Scientist: The target is the HTH-type transcriptional regulator SarZ from Bacillaceae: MDVEFFNECWTDLYYFLHYKHEEKLTHQNVRCMQAVKKKTKASVADLAKVLGVTHHSASEHVKRLMEKGYLQKERSPIDKRTVYVKLTETGEEVLKRNSELDDQKLKIVLDHLSEEEQLSAMAVFKKLREEARNVYGR

The starting minibinder is: SASPATMQRLMDVMSTTLYWVQLFREDNEAANRLLDRMDRFIEEDDVTDEQVEAMRDEFREILRNA

The predicted pose of the binder on its target:
């Protein structure tokens, strides 16, 4: 099994099928937004830890993304000294365009396959997901 | 002052590299250094098509050797 070629095919699929990027974002911007989406009630300290940067650097990332309208701060209803970071509605949309496959592009490419090929691909991808979850799932 | 098309291609390479790192090789030092270098080009808005293609080729070599 040529695992290297498999990996190339997989990443090529993302390269060709992701949403068109309409915003100028660095990878650190994208990672920051992803960390905010993934962690319920993320503080700047939480983000610094996840991103592997200083608190000051994480604070600068948050500030810049707030200026772009992608992040906002929210005070904890339980402890008003605590401030959390969350995605705005615009931030959610921007993150989606910078991290997910475009369903319309994927459908167009899949439609070039025979019905038998589509069914086979679905079955194989489903099985791969199951096995990955069994071996490495948490 | 990169053209919009050139910047779009750099964004394509950066997002694909980040996608690969996050799914398969979060600790790949060469890929993470390439991502940091791409960030600098994105922030400076000064990259050529040739530089973007070189970074794409660099990513593919990292992927082949990982």
């Amino acid at each position: 099994m040529d695992v290297e070629f498999f990996n190339e095919c997989w990443t090529d699929l993302y390269y060709f099928l992701h949403y068109k990027h309409e915003e100028k974002l660095t990878h650190q911007n994208v990672r920051c937004m992803q960390a905010v989406k993934k962690k319920t009630k993320a503080s700047v300290a939480d983000l610094a830890k996840v991103l592997g940067v200083t608190h000051h650097s994480a604070s600068e990332h948050v500030k810049r993304l707030m200026e772009k309208g992608y992040l906002q701060k929210e005070r904890s209803p339980i402890d008003k000294r605590t401030v959390y970071v969350k995605l705005t509605e615009t931030g959610e949309e921007v993150l989606k365009r910078n991290s997910e496959l475009d369903d319309q592009k994927l459908k167009i490419v899949l439609d070039h396959l025979s019905e038998e090929e589509q069914l086979s691909a679905m079955a194989v991808f489903k099985k791969l997901r199951e096995e990955a979850r069994n071996v490495y799932g948490r | 002052s990169a053209s919009p098309a050139t910047m779009q291609r750099l964004m394509d390479v950066m997002s694909t590299t980040l996608y690969w790192v996050q799914l398969f090789r979060e600790d790949n030092e060469a890929a993470n250094r390439l991502l940091d270098r791409m960030d600098r080009f994105i922030e400076e808005d000064d990259v050529t098509d040739e530089q973007v293609e070189a970074m794409r080729d660099e990513f593919r070599e990292i992927l082949r050797n990982a």

Every structure and binding outcome here is a computed prediction, not a measurement.

The first variant changes the binder's second helix: D to Y at position 36 and I to H at position 42. D36 grazes target H27 and Q28, while I42 rests against target K24, L25 and T26. Should it bind worse than the starting design, our reference?

Colleague: Yes, it is predicted to bind far worse, with no reliable placement on the target. Polar histidine may replace isoleucine poorly against that loop, or tyrosine may crowd its neighbours.

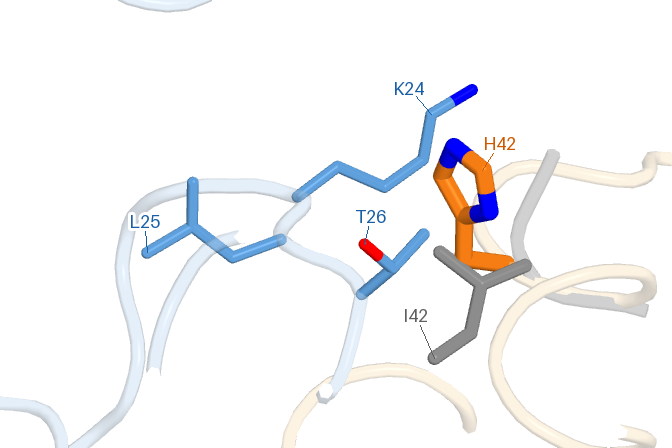
I to H at position 42, overlaid on the reference pose near target K24, L25 and T26, with the old side chain gray, the new orange and target residues blue. Here and below, any dashes link polar atoms that lie close in one sampled model; the text follows the consensus of the predictions, so the two can differ.

Scientist: In the first helix, take T to L at position 16 and Y to F at position 19. T16 touches target Y14 and Y15; Y19 touches target Y14 and hydrogen-bonds to W10. Would the binder lose grip?

Colleague: No, its predicted grip stays about the same, and the reference stands. L16 adds target T11, while F19 keeps Y14 but loses the hydrogen bond. Gains and losses may cancel.

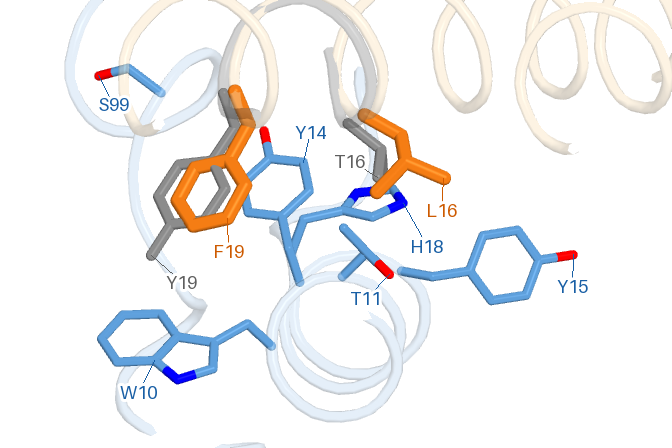
T to L at position 16 and Y to F at position 19, near target W10, T11, Y14 and Y15.

Scientist: Suppose Y to F at position 19 comes with R to W at position 56, where the third helix's arginine lies against target Y15. Does that weaken binding?

Colleague: No, predicted binding strengthens, and this becomes the reference. F19 contacts target W10, T11 and Y14, and W56 meets target Y15. Binder R9 gains a hydrogen bond to that tyrosine, while binder D12 loses one to target H18. Aromatic rings plausibly suit this aromatic patch, though neither edit alone can claim the credit.

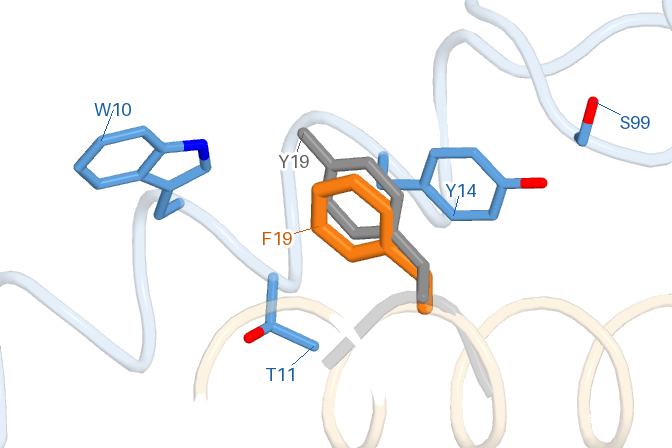
Y to F at position 19, beside target W10, T11 and Y14.

Scientist: Consider M to L at position 11, where the first helix touches target H21 and L25. Is this variant predicted to be the better binder?

Colleague: Yes, predicted better, so the edit is carried forward. L11 keeps target H21 and trades L25 for K24. Leucine favors helices and is less flexible than methionine, so it may settle against this loop more readily.

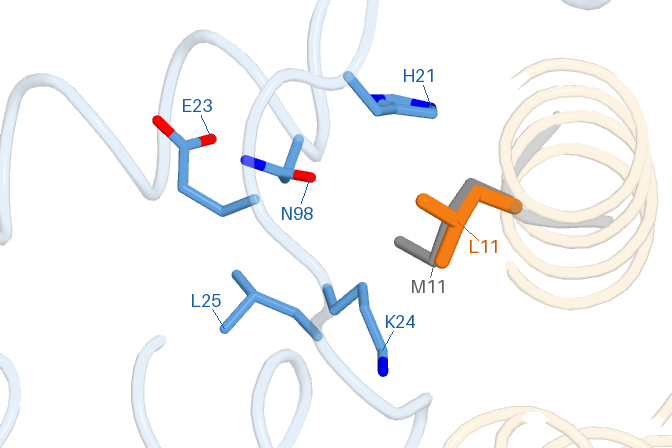
M to L at position 11, near target H21, K24 and L25.

Scientist: Now F to K at position 24, L to I at position 35 and D to A at position 39. F24 touches target N7 and W10. L35 contacts target H27, including through a backbone hydrogen bond. D39 sits against target T26 and H27, hydrogen-bonding to H27 and the backbone of H27 and Q28. What happens to the strength of the complex?

Colleague: It weakens greatly in the prediction, and no dependable pose emerges. Alanine cannot make aspartate's side-chain hydrogen bonds, a likely cost, but the other edits could contribute.

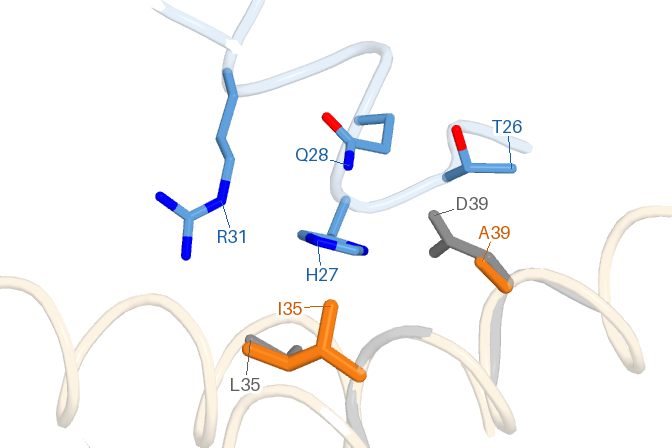
D to A at position 39 and L to I at position 35, overlaid on the reference pose near target T26, H27, Q28 and R31.

Scientist: Take L to F at position 18 and D to G at position 27. L18 nestles against target H27, V30 and R31; D27, in a binder loop, has no lasting target contact. Is affinity left intact?

Colleague: No, predicted affinity drops. F18 additionally reaches target Q34, and binder D12 regains its bond to target H18. However, binder F24 leaves target W10, and binder L35 loses its backbone bond to target H27. Either edit might be responsible.

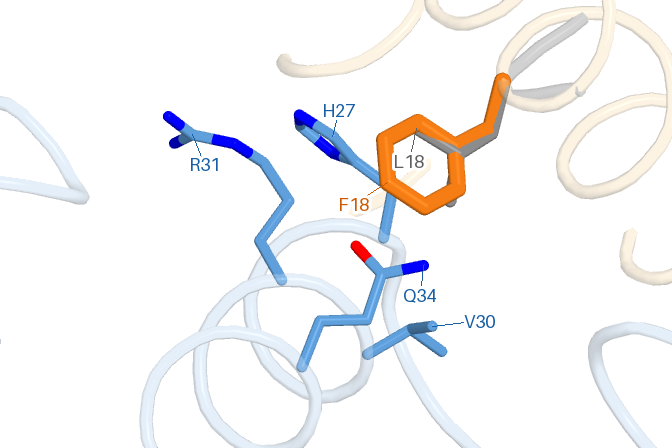
L to F at position 18, beside target H27, V30, R31 and Q34.

Scientist: Should L to P at position 11, E to Y at position 26 and R to L at position 64 bind worse than the reference? L11 touches target H21 and K24, E26 has no steady partner, and R64 touches target E4.

Colleague: Yes, far worse by prediction, with the binder's position uncertain. Proline is the natural suspect, since it lacks the backbone NH a helix needs.

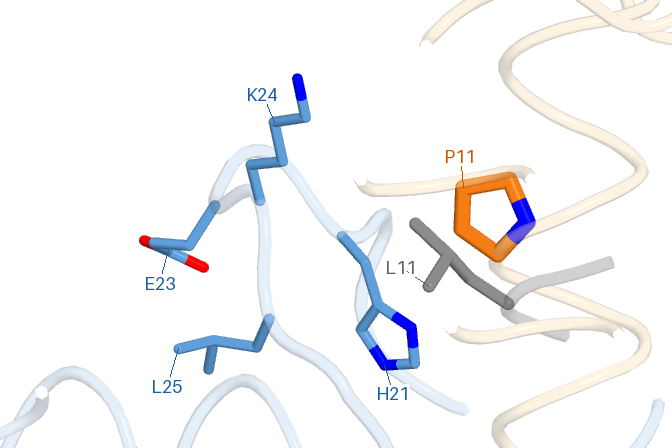
L to P at position 11, near target H21, K24 and L25.

Scientist: Along the first helix, consider R to I at position 9, D to Y at position 12 and T to A at position 16. R9 hydrogen-bonds to target Y15, D12 touches target H18, and T16 touches target Y15. Would the grip loosen?

Colleague: Yes, the predicted grip loosens greatly, leaving no trustworthy pose. Isoleucine cannot supply arginine's hydrogen bond, alanine offers less surface, and tyrosine may be too bulky; their effects cannot be separated.

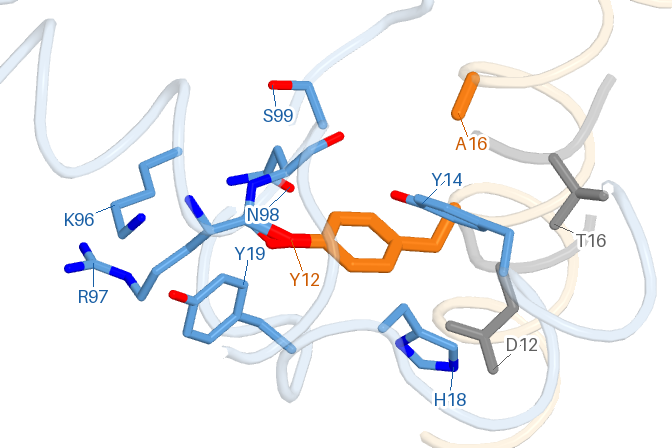
D to Y at position 12 and T to A at position 16, near target Y14, H18 and N98.

Scientist: Does M to I at position 14 with D to L at position 36 weaken binding? M14 lies against target T26 and H27, while D36 only brushes target H27 and Q28.

Colleague: Yes, predicted binding is weaker. Both new residues contact target H27, but I14 misses T26, and binder L35 loses its backbone bond. Short, branched isoleucine may lack methionine's reach.

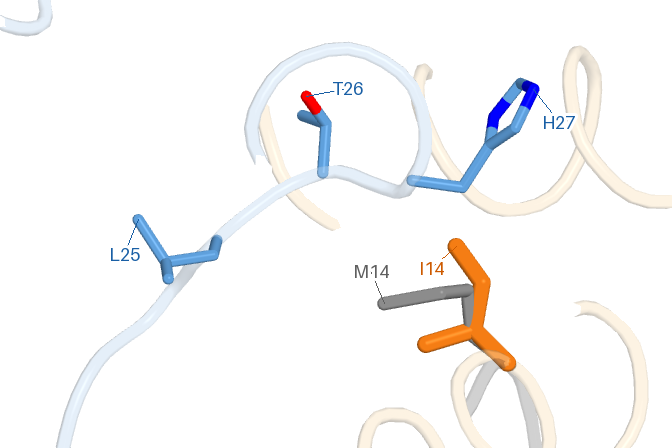
M to I at position 14, near target L25, T26 and H27.

Scientist: Now L to F at position 18 comes with R to G at position 25 and F to H at position 41. L18 touches target H27, V30 and R31, the loop residue R25 grazes target N7, and F41 has no regular target contact. Is this predicted to bind better?

Colleague: Yes, predicted better, and all three edits enter the reference. F18 again extends to target Q34, and binder F19 and W20 pick up contact with target T11, although binder L35 loses its backbone bond. G25 and H41 have no steady partners. Since F18 also appears in a poorer variant, its companions seem to matter, perhaps by adjusting the binder's fold.

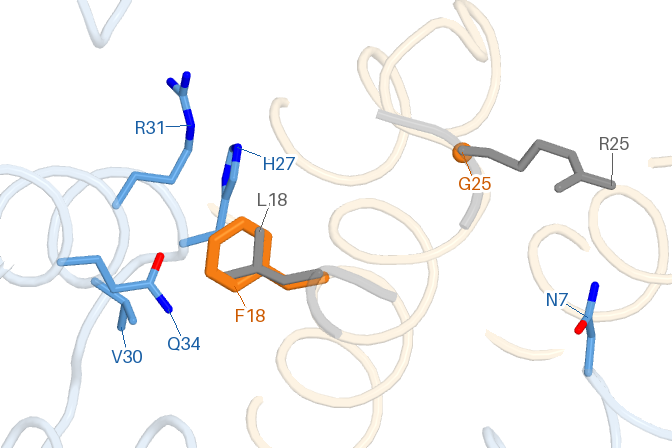
L to F at position 18 and R to G at position 25, with target N7, H27, V30, R31 and Q34.

Scientist: What does D to E at position 39 alone do to the complex? D39 still touches target T26 and H27 and hydrogen-bonds to H27 and the backbone of H27 and Q28.

Colleague: It weakens the predicted complex greatly. E39 touches target T26, H27 and Q28 but makes none of those hydrogen bonds, and binder E43 loses target T26. The charge is unchanged, so the extra methylene probably pushes the carboxylate out of position.

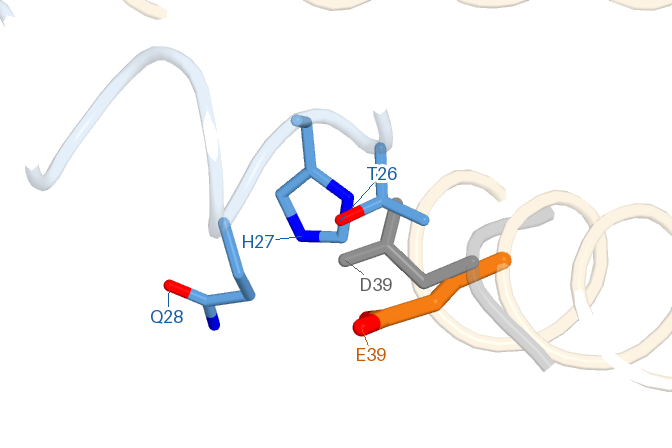
D to E at position 39, beside target T26, H27 and Q28.

Scientist: Take L to I at position 11, M to I at position 14 and L to R at position 35. L11 meets target H21 and K24, M14 meets target T26 and H27, and L35 meets target H27. Does affinity hold?

Colleague: No, predicted affinity falls steeply, and no convincing complex forms. Two beta-branched residues may strain the first helix, and arginine puts charge where a hydrophobic side chain sat.

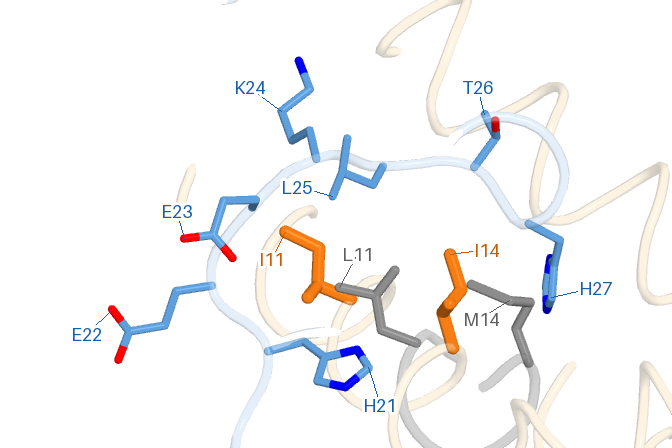
L to I at position 11 and M to I at position 14, near target H21, K24, T26 and H27.

Scientist: Consider S to H at position 15, W to T at position 20 and W to L at position 56. S15 hydrogen-bonds to target H21, W20 touches target T11, and W56 touches target Y15. Should this bind worse?

Colleague: Yes, it is expected to bind far worse. H15 hydrogen-bonds to target H21 and N98, and T20 to target T11. But binder L56, R9 and T16 all lose target Y15. The new polar contacts apparently cannot repay the lost packing, or histidine's bulk shifts the helix.

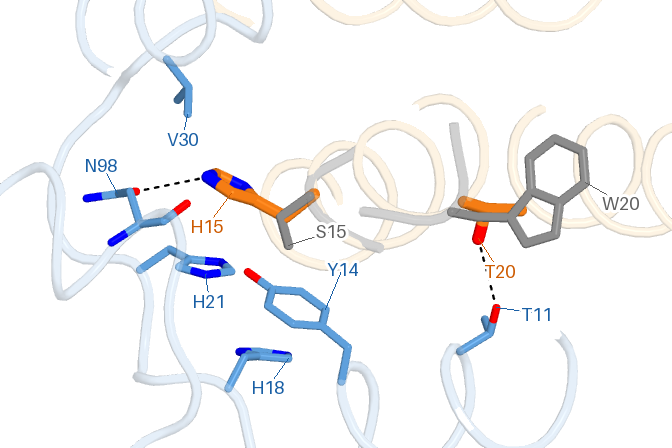
S to H at position 15 and W to T at position 20, near target T11, Y14, H21 and N98.

Scientist: With M to E at position 14 and F to Y at position 59, would the binder lose grip? M14 rests on target T26 and H27, and F59 skims target T11.

Colleague: Yes, its modelled grip loosens greatly. Y59 still only skims target T11. E14 keeps both contacts and hydrogen-bonds to the backbone of target H27, while binder D39 loses its bond to target Q28. A second carboxylate may compete with D39 and be costly to bury.

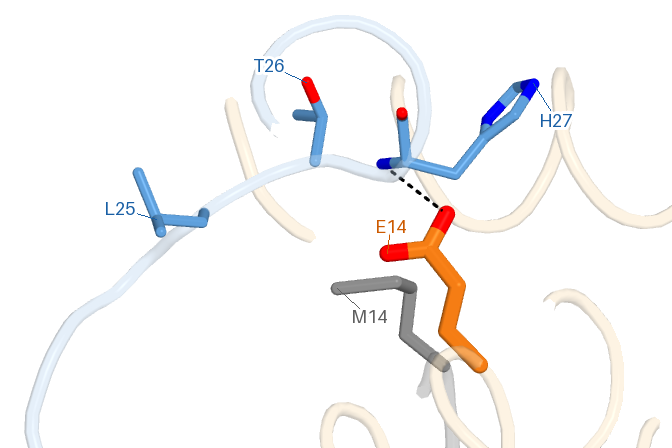
M to E at position 14, beside target L25, T26 and H27.

Scientist: Does combining Q to S at position 8, D to E at position 39 and R to T at position 64 weaken binding? Q8 touches target K20, D39 bonds to target H27 and Q28, and R64 now has no stable partner.

Colleague: Yes, predicted binding is much weaker. S8 loses target K20, T64 grazes target E4, and E39 again lacks the hydrogen bonds. That last edit causes a large predicted drop alone, so it could suffice here.

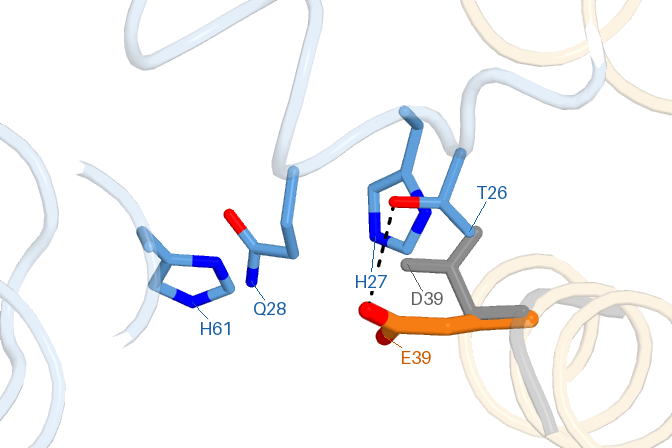
D to E at position 39, near target T26, H27, Q28 and H61.

Scientist: Is D to N at position 36 with E to L at position 43 predicted to bind better? D36 brushes target H27 and Q28, and E43 touches target T26.

Colleague: No, predicted comparable, so the reference stays. Both new residues keep the old contacts, suggesting that these two negative charges are dispensable.

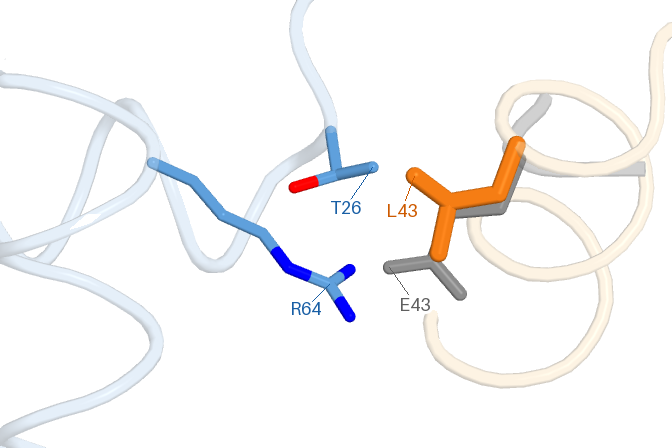
E to L at position 43, near target T26 and R64.

Scientist: What do M to F at position 7, L to I at position 35 and E to Q at position 43 do to the complex? The old residues touch target K24, H27 and T26, respectively.

Colleague: They weaken it greatly in the prediction, leaving the pose unresolved. Position 43 seems tolerant, so suspicion falls on the rigid ring at 7 or the branching at 35.

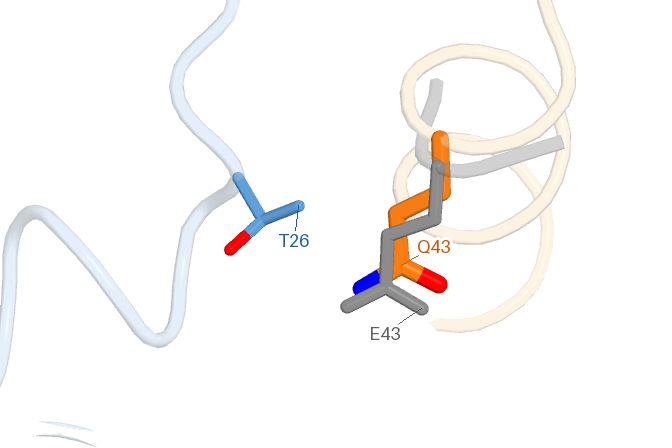
E to Q at position 43, beside target T26.

Scientist: Which design comes out best overall?

Colleague: The current reference, predicted to bind far better than the start, with a confidently modelled interface. It carries L11, F18, F19, G25, H41 and W56: SASPATMQRLLDVMSTTFFWVQLFGEDNEAANRLLDRMDRHIEEDDVTDEQVEAMWDEFREILRNA

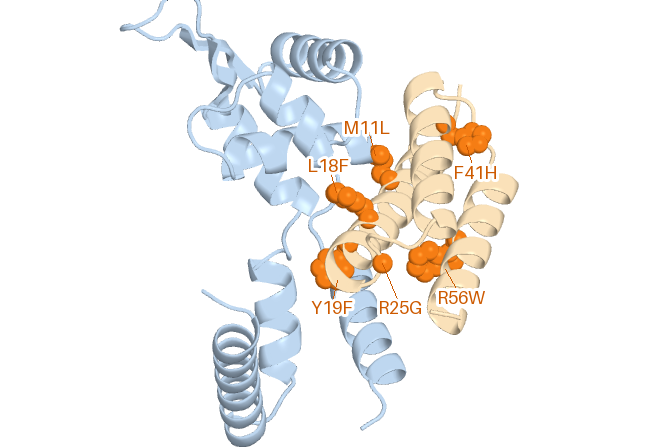
The final complex, with the target pale blue, the binder pale orange and side chains that differ from the start as orange spheres.

Scientist: So what does this target want from a binder?

Colleague: The predictions favor aspartate at binder position 39, hydrogen-bonding to target H27 and Q28, and leucine at 11, against target H21 and K24. Single edits support both. Less directly, they favor hydrophobic M7, M14, L35 and I42 along target K24 to H27, and small S15 beside target H21. Aromatic F19, W20 and W56 suit the target's W10, T11, Y14 and Y15 patch, with binder R9 bonding to that last tyrosine. Binder F18 fits near target V30, R31 and Q34, though its value depends on context. Binder positions 36 and 43 allow some variation.

They argue against lengthening or removing the carboxylate at 39 and, on evidence from combined edits, against proline in the first helix, isoleucine at 11, 14 or 35, charge at 14 or 35, and trading tryptophan packing for extra hydrogen bonds.